Nanobody mutations against a Snodgrassella cytoplasmic protein

The target, a cytoplasmic protein from Snodgrassella or one domain of it: MIKDPKIAEEVKDLMFKITNELNESLFKVRDCCPQDEFNAYRRVVGHIMSEMFDFLAPLFHEHPELKPKEWD

The starting nanobody, numbered sequentially rather than by antibody convention: EVQLVESGGGVVQPGGSLRLSCAASGFPFSAFSMYWYRQAAGIERELIAAISSRGRTKYVDSVKGRFTISRDNSENTMYLQMNSLRAEDTGLYYCARGLPFFDDIFDDDDVSSWGQGTLVTVSS

Backbone model:
């Protein structure tokens, strides 16, 4: 686990930024593409997010001050 | 580590009731859809009930009106209330975690984690 709190914060900030950008792309694909294309893309993004959340949980256990209120 | 631990299974007579629980840990439970699957002997697992992060529910026709899925985000726990049980409800019941975001589609391909199952036997 990343022990340095400054580096842990940088990684957390990067992962949340990626989450936001992926979410924006989901809206665009939903609005601009057929349902079956959106469903396929949503599944890929959903699995990416799941892996990112599964990493962040132990990160926040090691660095509780970085955990956002929405996490719990 | 993601954990999904089912409980509440057992032996019950036809017409009886059971309440299954799925205790979740290791992830932000409130952000994910959650599913109950059922597997009878010799058959593939089938989705029987789903609940989105926002509380929308879906049921297969064979359990509508008899089963109720619910969630308690403060306890990180999902439930399945099963009433009017029939012999064909016998099987292994799995808790499954879906995906976050746009999570009210309820597709079999959306499962990101599985529990180990709890056995429900409906017999006299």
């Amino acid at each position: 686990m990343i022990k340095d709190p400054k580096i842990a914060e940088e990684v957390k900030d990067l992962m949340f930024k990626i989450t936001n950008e992926l979410n924006e792309s989901l809206f665009k694909v939903r609005d601009c593409c057929p349902q079956d294309e959106f469903n396929a893309y949503r599944r890929v993004v959903g699995h990416i997010m799941s892996e990112m959340f599964d990493f962040l949980a132990p990160l926040f256990h090691e660095h509780p001050e970085l955990k956002p209120k929405e996490w719990d | 580590e993601v954990q999904l631990v089912e409980s509440g299974g057992g032996v019950v007579q036809p017409g009886g009731s059971l309440r299954l629980s799925c205790a979740a840990s290791g992830f932000p439970f409130s952000a994910f859809s959650m599913y109950w699957y059922r597997q009878a002997a010799g058959i593939e697992r089938e989705l029987i009930a789903a609940i989105s992060s926002r509380g929308r529910t879906k049921y297969v026709d064979s359990v509508k009106g008899r089963f109720t899925i619910s969630r308690d985000n403060s306890e990180n726990t999902m439930y399945l209330q099963m009433n009017s049980l029939r012999a064909e409800d016998t099987g292994l019941y799995y808790c499954a975690r879906g995906l976050p975001f746009f999570d009210d589609i309820f597709d079999d391909d959306d499962v990101s984690s599985w529990g180990q199952g709890t056995l429900v036997t409906v017999s006299s």

All structures and verdicts on binding come from computed interfaces, and none has been checked by experiment.

1. Problem: What does G98S do in the binder's CDR3 loop? Solution: It is predicted to be neutral, so the starting design remains the reference, the best so far and the basis for the next mutation. Serine, like glycine, only grazes target S50. Further along the loop, contacts with target R43 are lost and others form with R42 and H47, apparently an even trade.

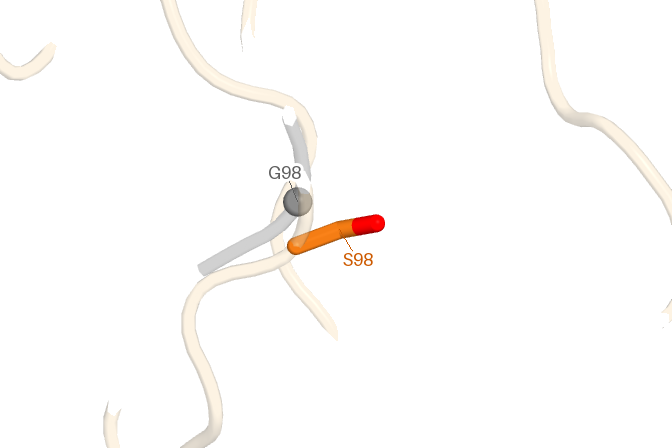
G98S, with the old residue gray and the new one orange; target residues, otherwise blue, are too distant to be drawn. Here and below, any dashes link polar atoms that lie close in one sampled model; the description keeps to bonds found in a majority of the models.

2. Problem: How does the larger side chain of G98L fare? Solution: The prediction is strongly deleterious, and G98 stays. The binder can no longer be placed reliably on the target. This spot near target S50 may have room only for a small residue.

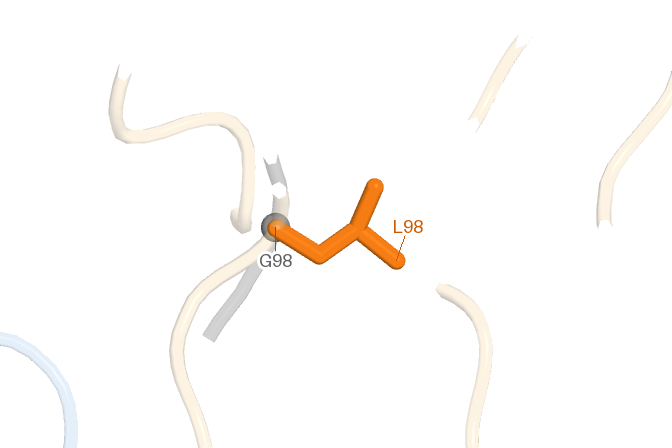
G98L, with no target residue near enough to show.

3. Problem: What follows from enlarging a CDR3 ring with F102W? Solution: This is predicted to be beneficial, and the design becomes the reference. Tryptophan keeps phenylalanine's packing against target L26, F27, F38 and R42, gives up R30 and hydrogen bonds to N23. The backbone of binder P100 and F101 also bonds to target R42, which loses its salt bridge to binder D110. The indole probably suits this largely nonpolar patch by pairing a broad face with a hydrogen bond donor.

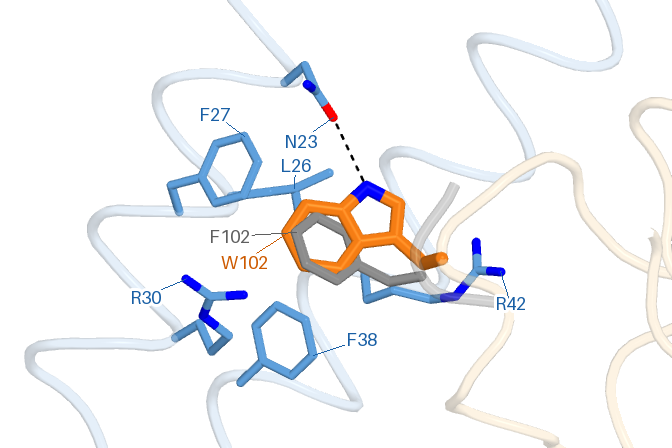
F102W among target N23, L26, F27, R30, F38 and R42.

4. Problem: What if L99N puts a polar amide in CDR3? Solution: It is predicted to be highly deleterious. Leucine lies against R42, R43, G46 and H47 on a target helix, whereas asparagine yields no dependable model of the complex. Target G46, lacking a side chain, likely leaves a surface best covered by something nonpolar.

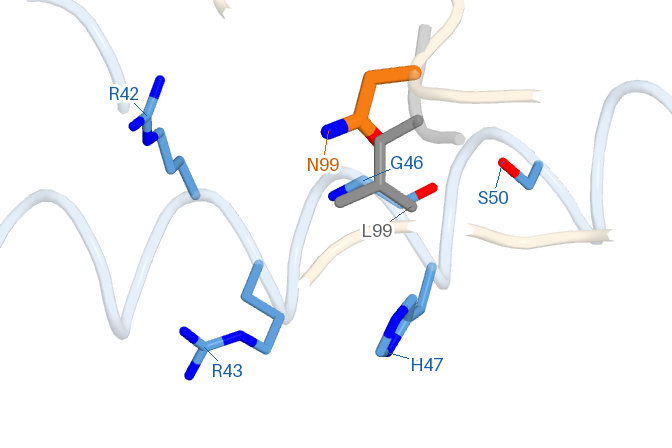
L99N beside target R42, R43, G46, H47 and S50.

5. Problem: How does leucine's isomer compare, in the binder mutation L99I? Solution: A strongly deleterious effect is predicted. Leucine's seat on the helix gives way to an uncertain binding arrangement. Hydrophobicity alone seems insufficient, and branching next to the backbone may fit poorly.

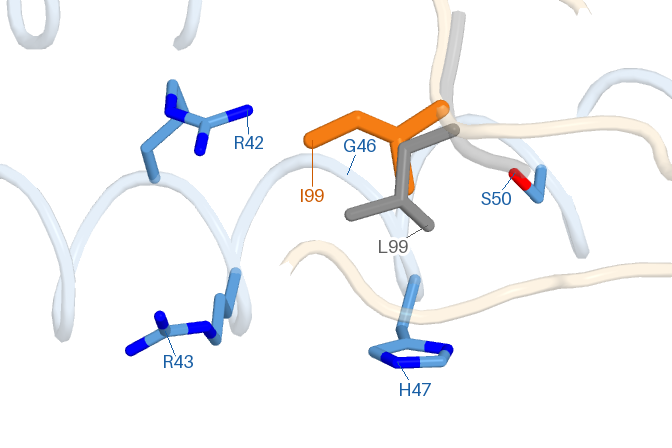
L99I with target R42, R43, G46, H47 and S50.

6. Problem: What about an aromatic residue there, L99Y? Solution: This is predicted to be severely deleterious, so L99 stays. Tyrosine packs against target G46, H47 and S50 and hydrogen bonds to H47, but leaves R42 and R43. The binder shifts, and its P100 and F101 lose their backbone bonds to target R42. Accommodating the ring or its hydroxyl may cost more than the new bond returns.

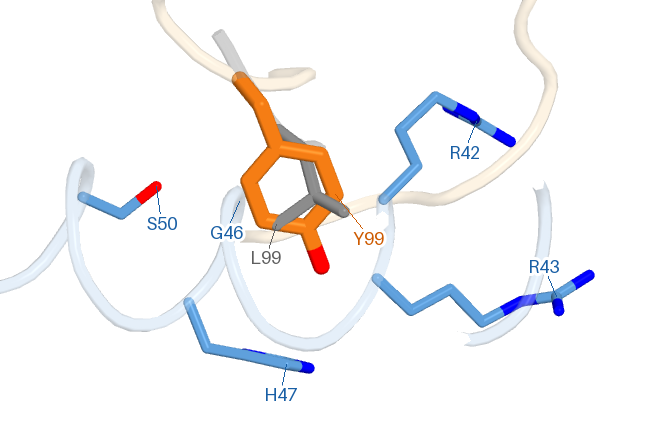
L99Y near target R42, R43, G46, H47 and S50.

7. Problem: Turning to the binder's CDR1, what does F32L do? Solution: The mutation is predicted to be strongly deleterious. Phenylalanine rests on target S50 and F53, while the leucine design finds no convincing placement. A flat ring may be needed against F53.

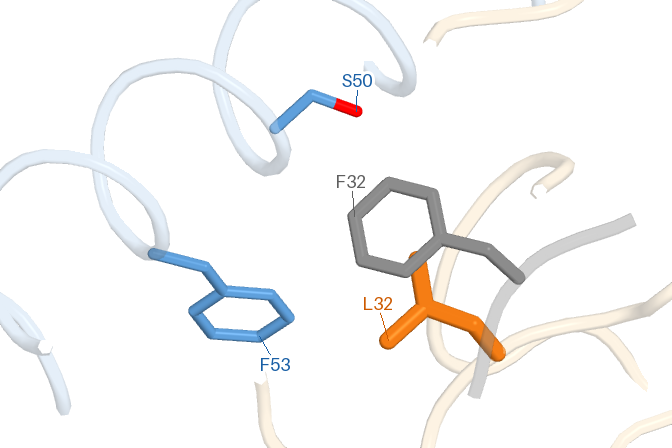
F32L beside target S50 and F53.

8. Problem: What happens when W102M gives CDR3 a flexible side chain? Solution: It is predicted to be deleterious, and the reference keeps W102. Methionine still meets target F27, F38 and R42, but loses L26 and the hydrogen bond to N23. It presumably fills the patch less completely.

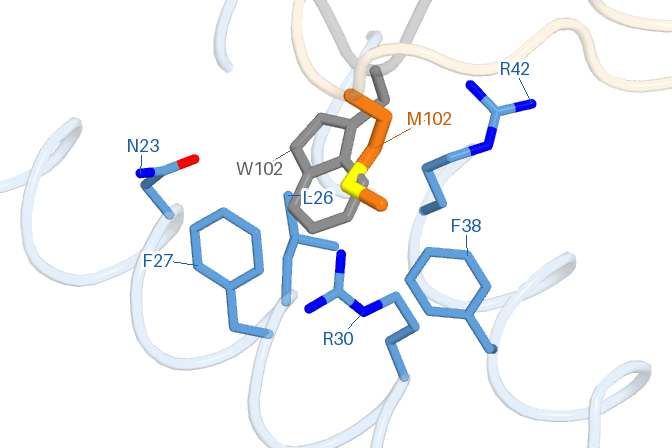
W102M among target N23, L26, F27, R30, F38 and R42.

9. Problem: How does the binder respond to a positive charge, L99R? Solution: The predicted effect is highly deleterious. No reliable complex emerges, so there are no new contacts to inspect. Leucine's neighbours include target R42 and R43, which would plausibly repel another arginine.

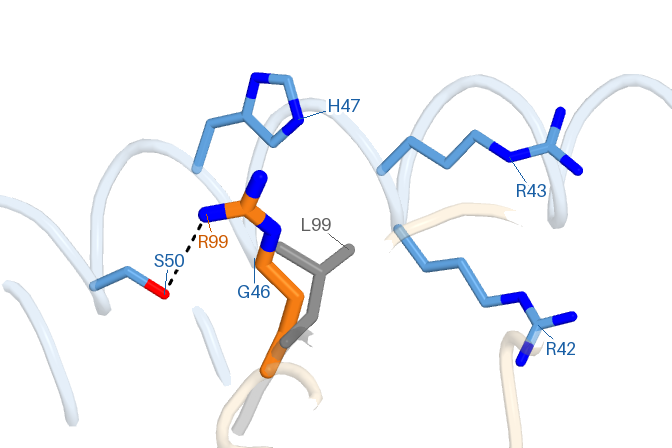
L99R with target R42, R43, G46, H47 and S50.

10. Problem: What comes of exchanging one CDR1 ring for another with F32H? Solution: This is predicted to be severely deleterious, and F32 stays. With phenylalanine gone from target S50 and F53, the binder's position becomes uncertain. Taken with F32L, this suggests that the site prefers a ring that is also nonpolar.

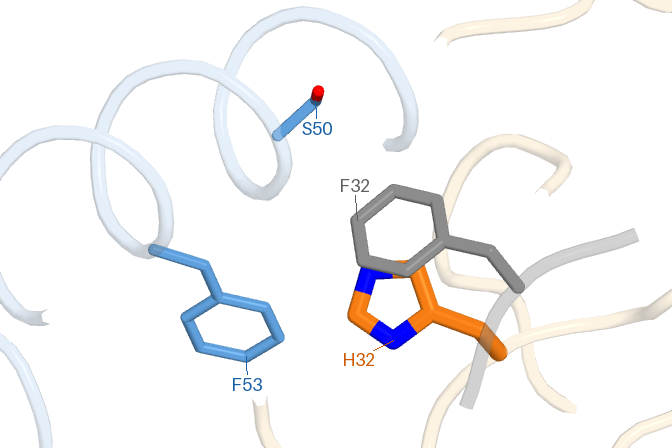
F32H near target S50 and F53.

11. Problem: What does L99F do in CDR3? Solution: It is predicted to be beneficial and enters the reference. Phenylalanine covers target G46 and H47, releasing R42 and R43. Binder F101 gains packing against target L26, R42 and V45, although the loop's backbone bonds to R42 disappear. Tyrosine loses those bonds too, so its hydroxyl is the likelier cause of its poor showing.

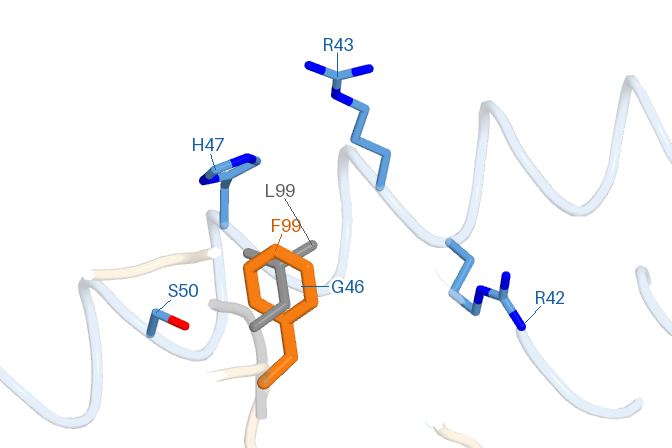
L99F beside target R42, R43, G46, H47 and S50.

12. Problem: How do P28I and A31L fare together in CDR1? Solution: The pair is predicted to be beneficial, and both are carried forward. Proline contacts target F53 and W71, whereas isoleucine reaches A57, F60 and W71. Leucine packs against target F53 and W71, where alanine only brushes F53. Binder S30 also gains a hydrogen bond to the backbone of target W71. Fuller coverage of this hydrophobic patch probably helps, but neither mutation can be credited alone.

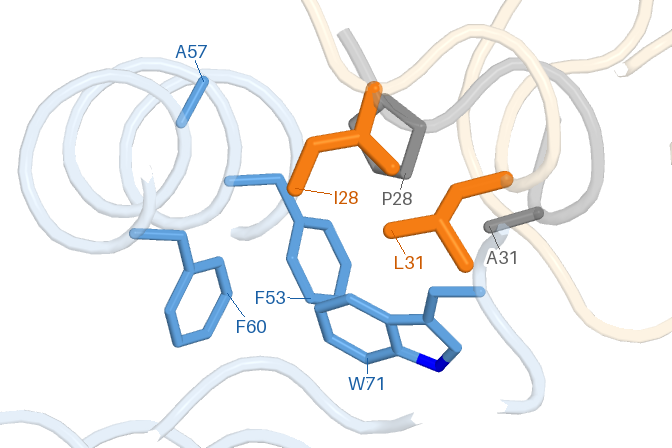
P28I and A31L with target F53, A57, F60 and W71.

13. Problem: What if F101G removes a CDR3 side chain? Solution: The design is predicted to suffer a deleterious change, so F101 is retained. Its ring lies against target L26, R42, V45 and G46, while glycine makes no lasting contact. The lost packing is a likely cause.

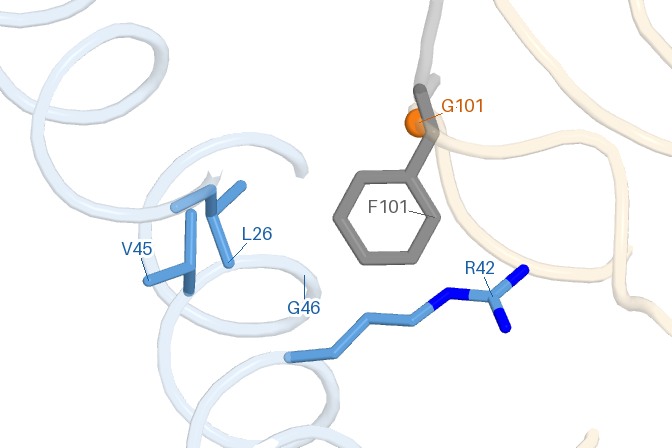
F101G near target L26, R42, V45 and G46.

14. Problem: What results from combining F32Y in CDR1 with R97N in CDR3? Solution: Together they are predicted to be strongly deleterious, and neither is kept. In the reference, binder F32 sits on target S50 and F53, and binder R97 forms a salt bridge with target D54. The mutant has no trustworthy bound structure. The added hydroxyl, the missing charge or both could be responsible.

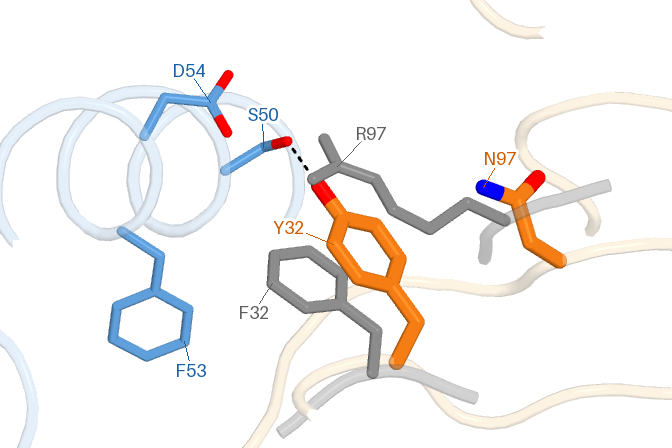
F32Y and R97N with target S50, F53 and D54.

15. Problem: What does S112L do near the end of CDR3? Solution: A beneficial effect is predicted, making this design the reference. Serine has no stable target contact, and leucine only skims target H47 and S50, which hardly explains the gain. The effect may be indirect: binder F106 now packs against target F38 and R42, and binder D109 forms a salt bridge with R42, though binder W102 loses contact with target N23.

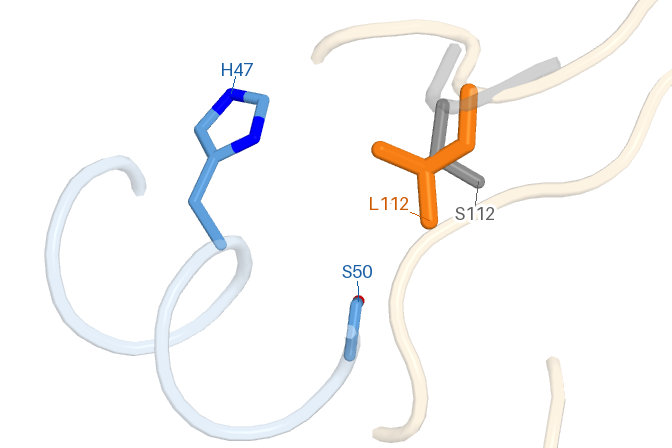
S112L beside target H47 and S50.

16. Problem: How does F101G fare in the binder carrying L112? Solution: Here it is predicted to be neutral, and the reference is unchanged. Phenylalanine packs against target L26, R42, V45, G46 and M49, while glycine merely grazes N23 and M49. These contacts do not explain the tolerance, though the loop's new hold through F106 and D109 might compensate.

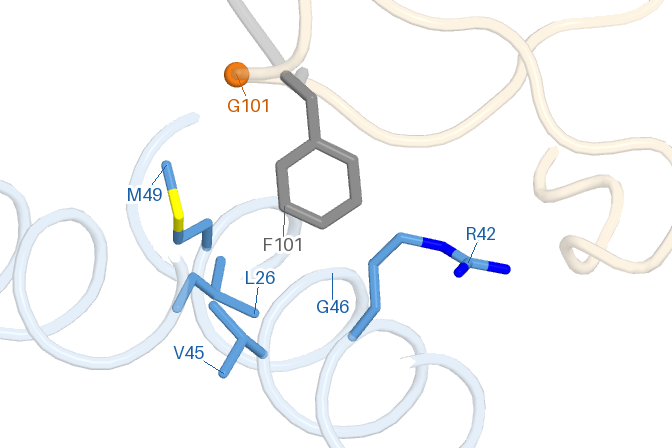
F101G with target L26, R42, V45, G46 and M49.

The best design in the series is design 15, carrying P28I, A31L, L99F, F102W and S112L. Its interface is modelled with confidence and ranks far above that of the start.

Its sequence: EVQLVESGGGVVQPGGSLRLSCAASGFIFSLFSMYWYRQAAGIERELIAAISSRGRTKYVDSVKGRFTISRDNSENTMYLQMNSLRAEDTGLYYCARGFPFWDDIFDDDDVLSWGQGTLVTVSS

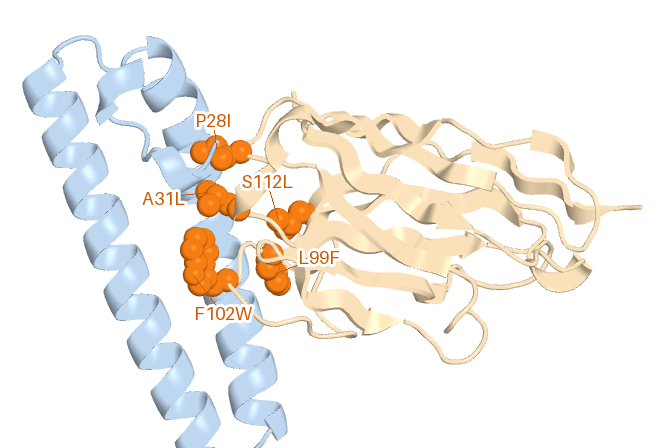
The final complex, with the target pale blue, the binder pale orange and side chains that differ from the start as orange spheres.

What, then, does this target want from a binder? In CDR1, the predictions favor hydrophobic coverage of target F53, A57, F60 and W71, supplied by I28 and L31 together, with phenylalanine kept at 32. In CDR3, they favor glycine or serine at 98, phenylalanine at 99 over target G46 and H47, and leucine at 112. Tryptophan is preferred at 102, although its contacts are not prominent in the final model, and the value of the ring at 101 depends on the rest of the loop. Around this packing, the modelled charges are complementary: binder R97 pairs with target D54, and binder D109 and D110 with target R42 and R43.

The predictions argue against leucine at binder position 98; asparagine, isoleucine, tyrosine or arginine at 99; leucine or histidine at 32; methionine at 102; and F32Y combined with R97N. At 32 and 99 especially, chemical resemblance is a poor guide to what will fit.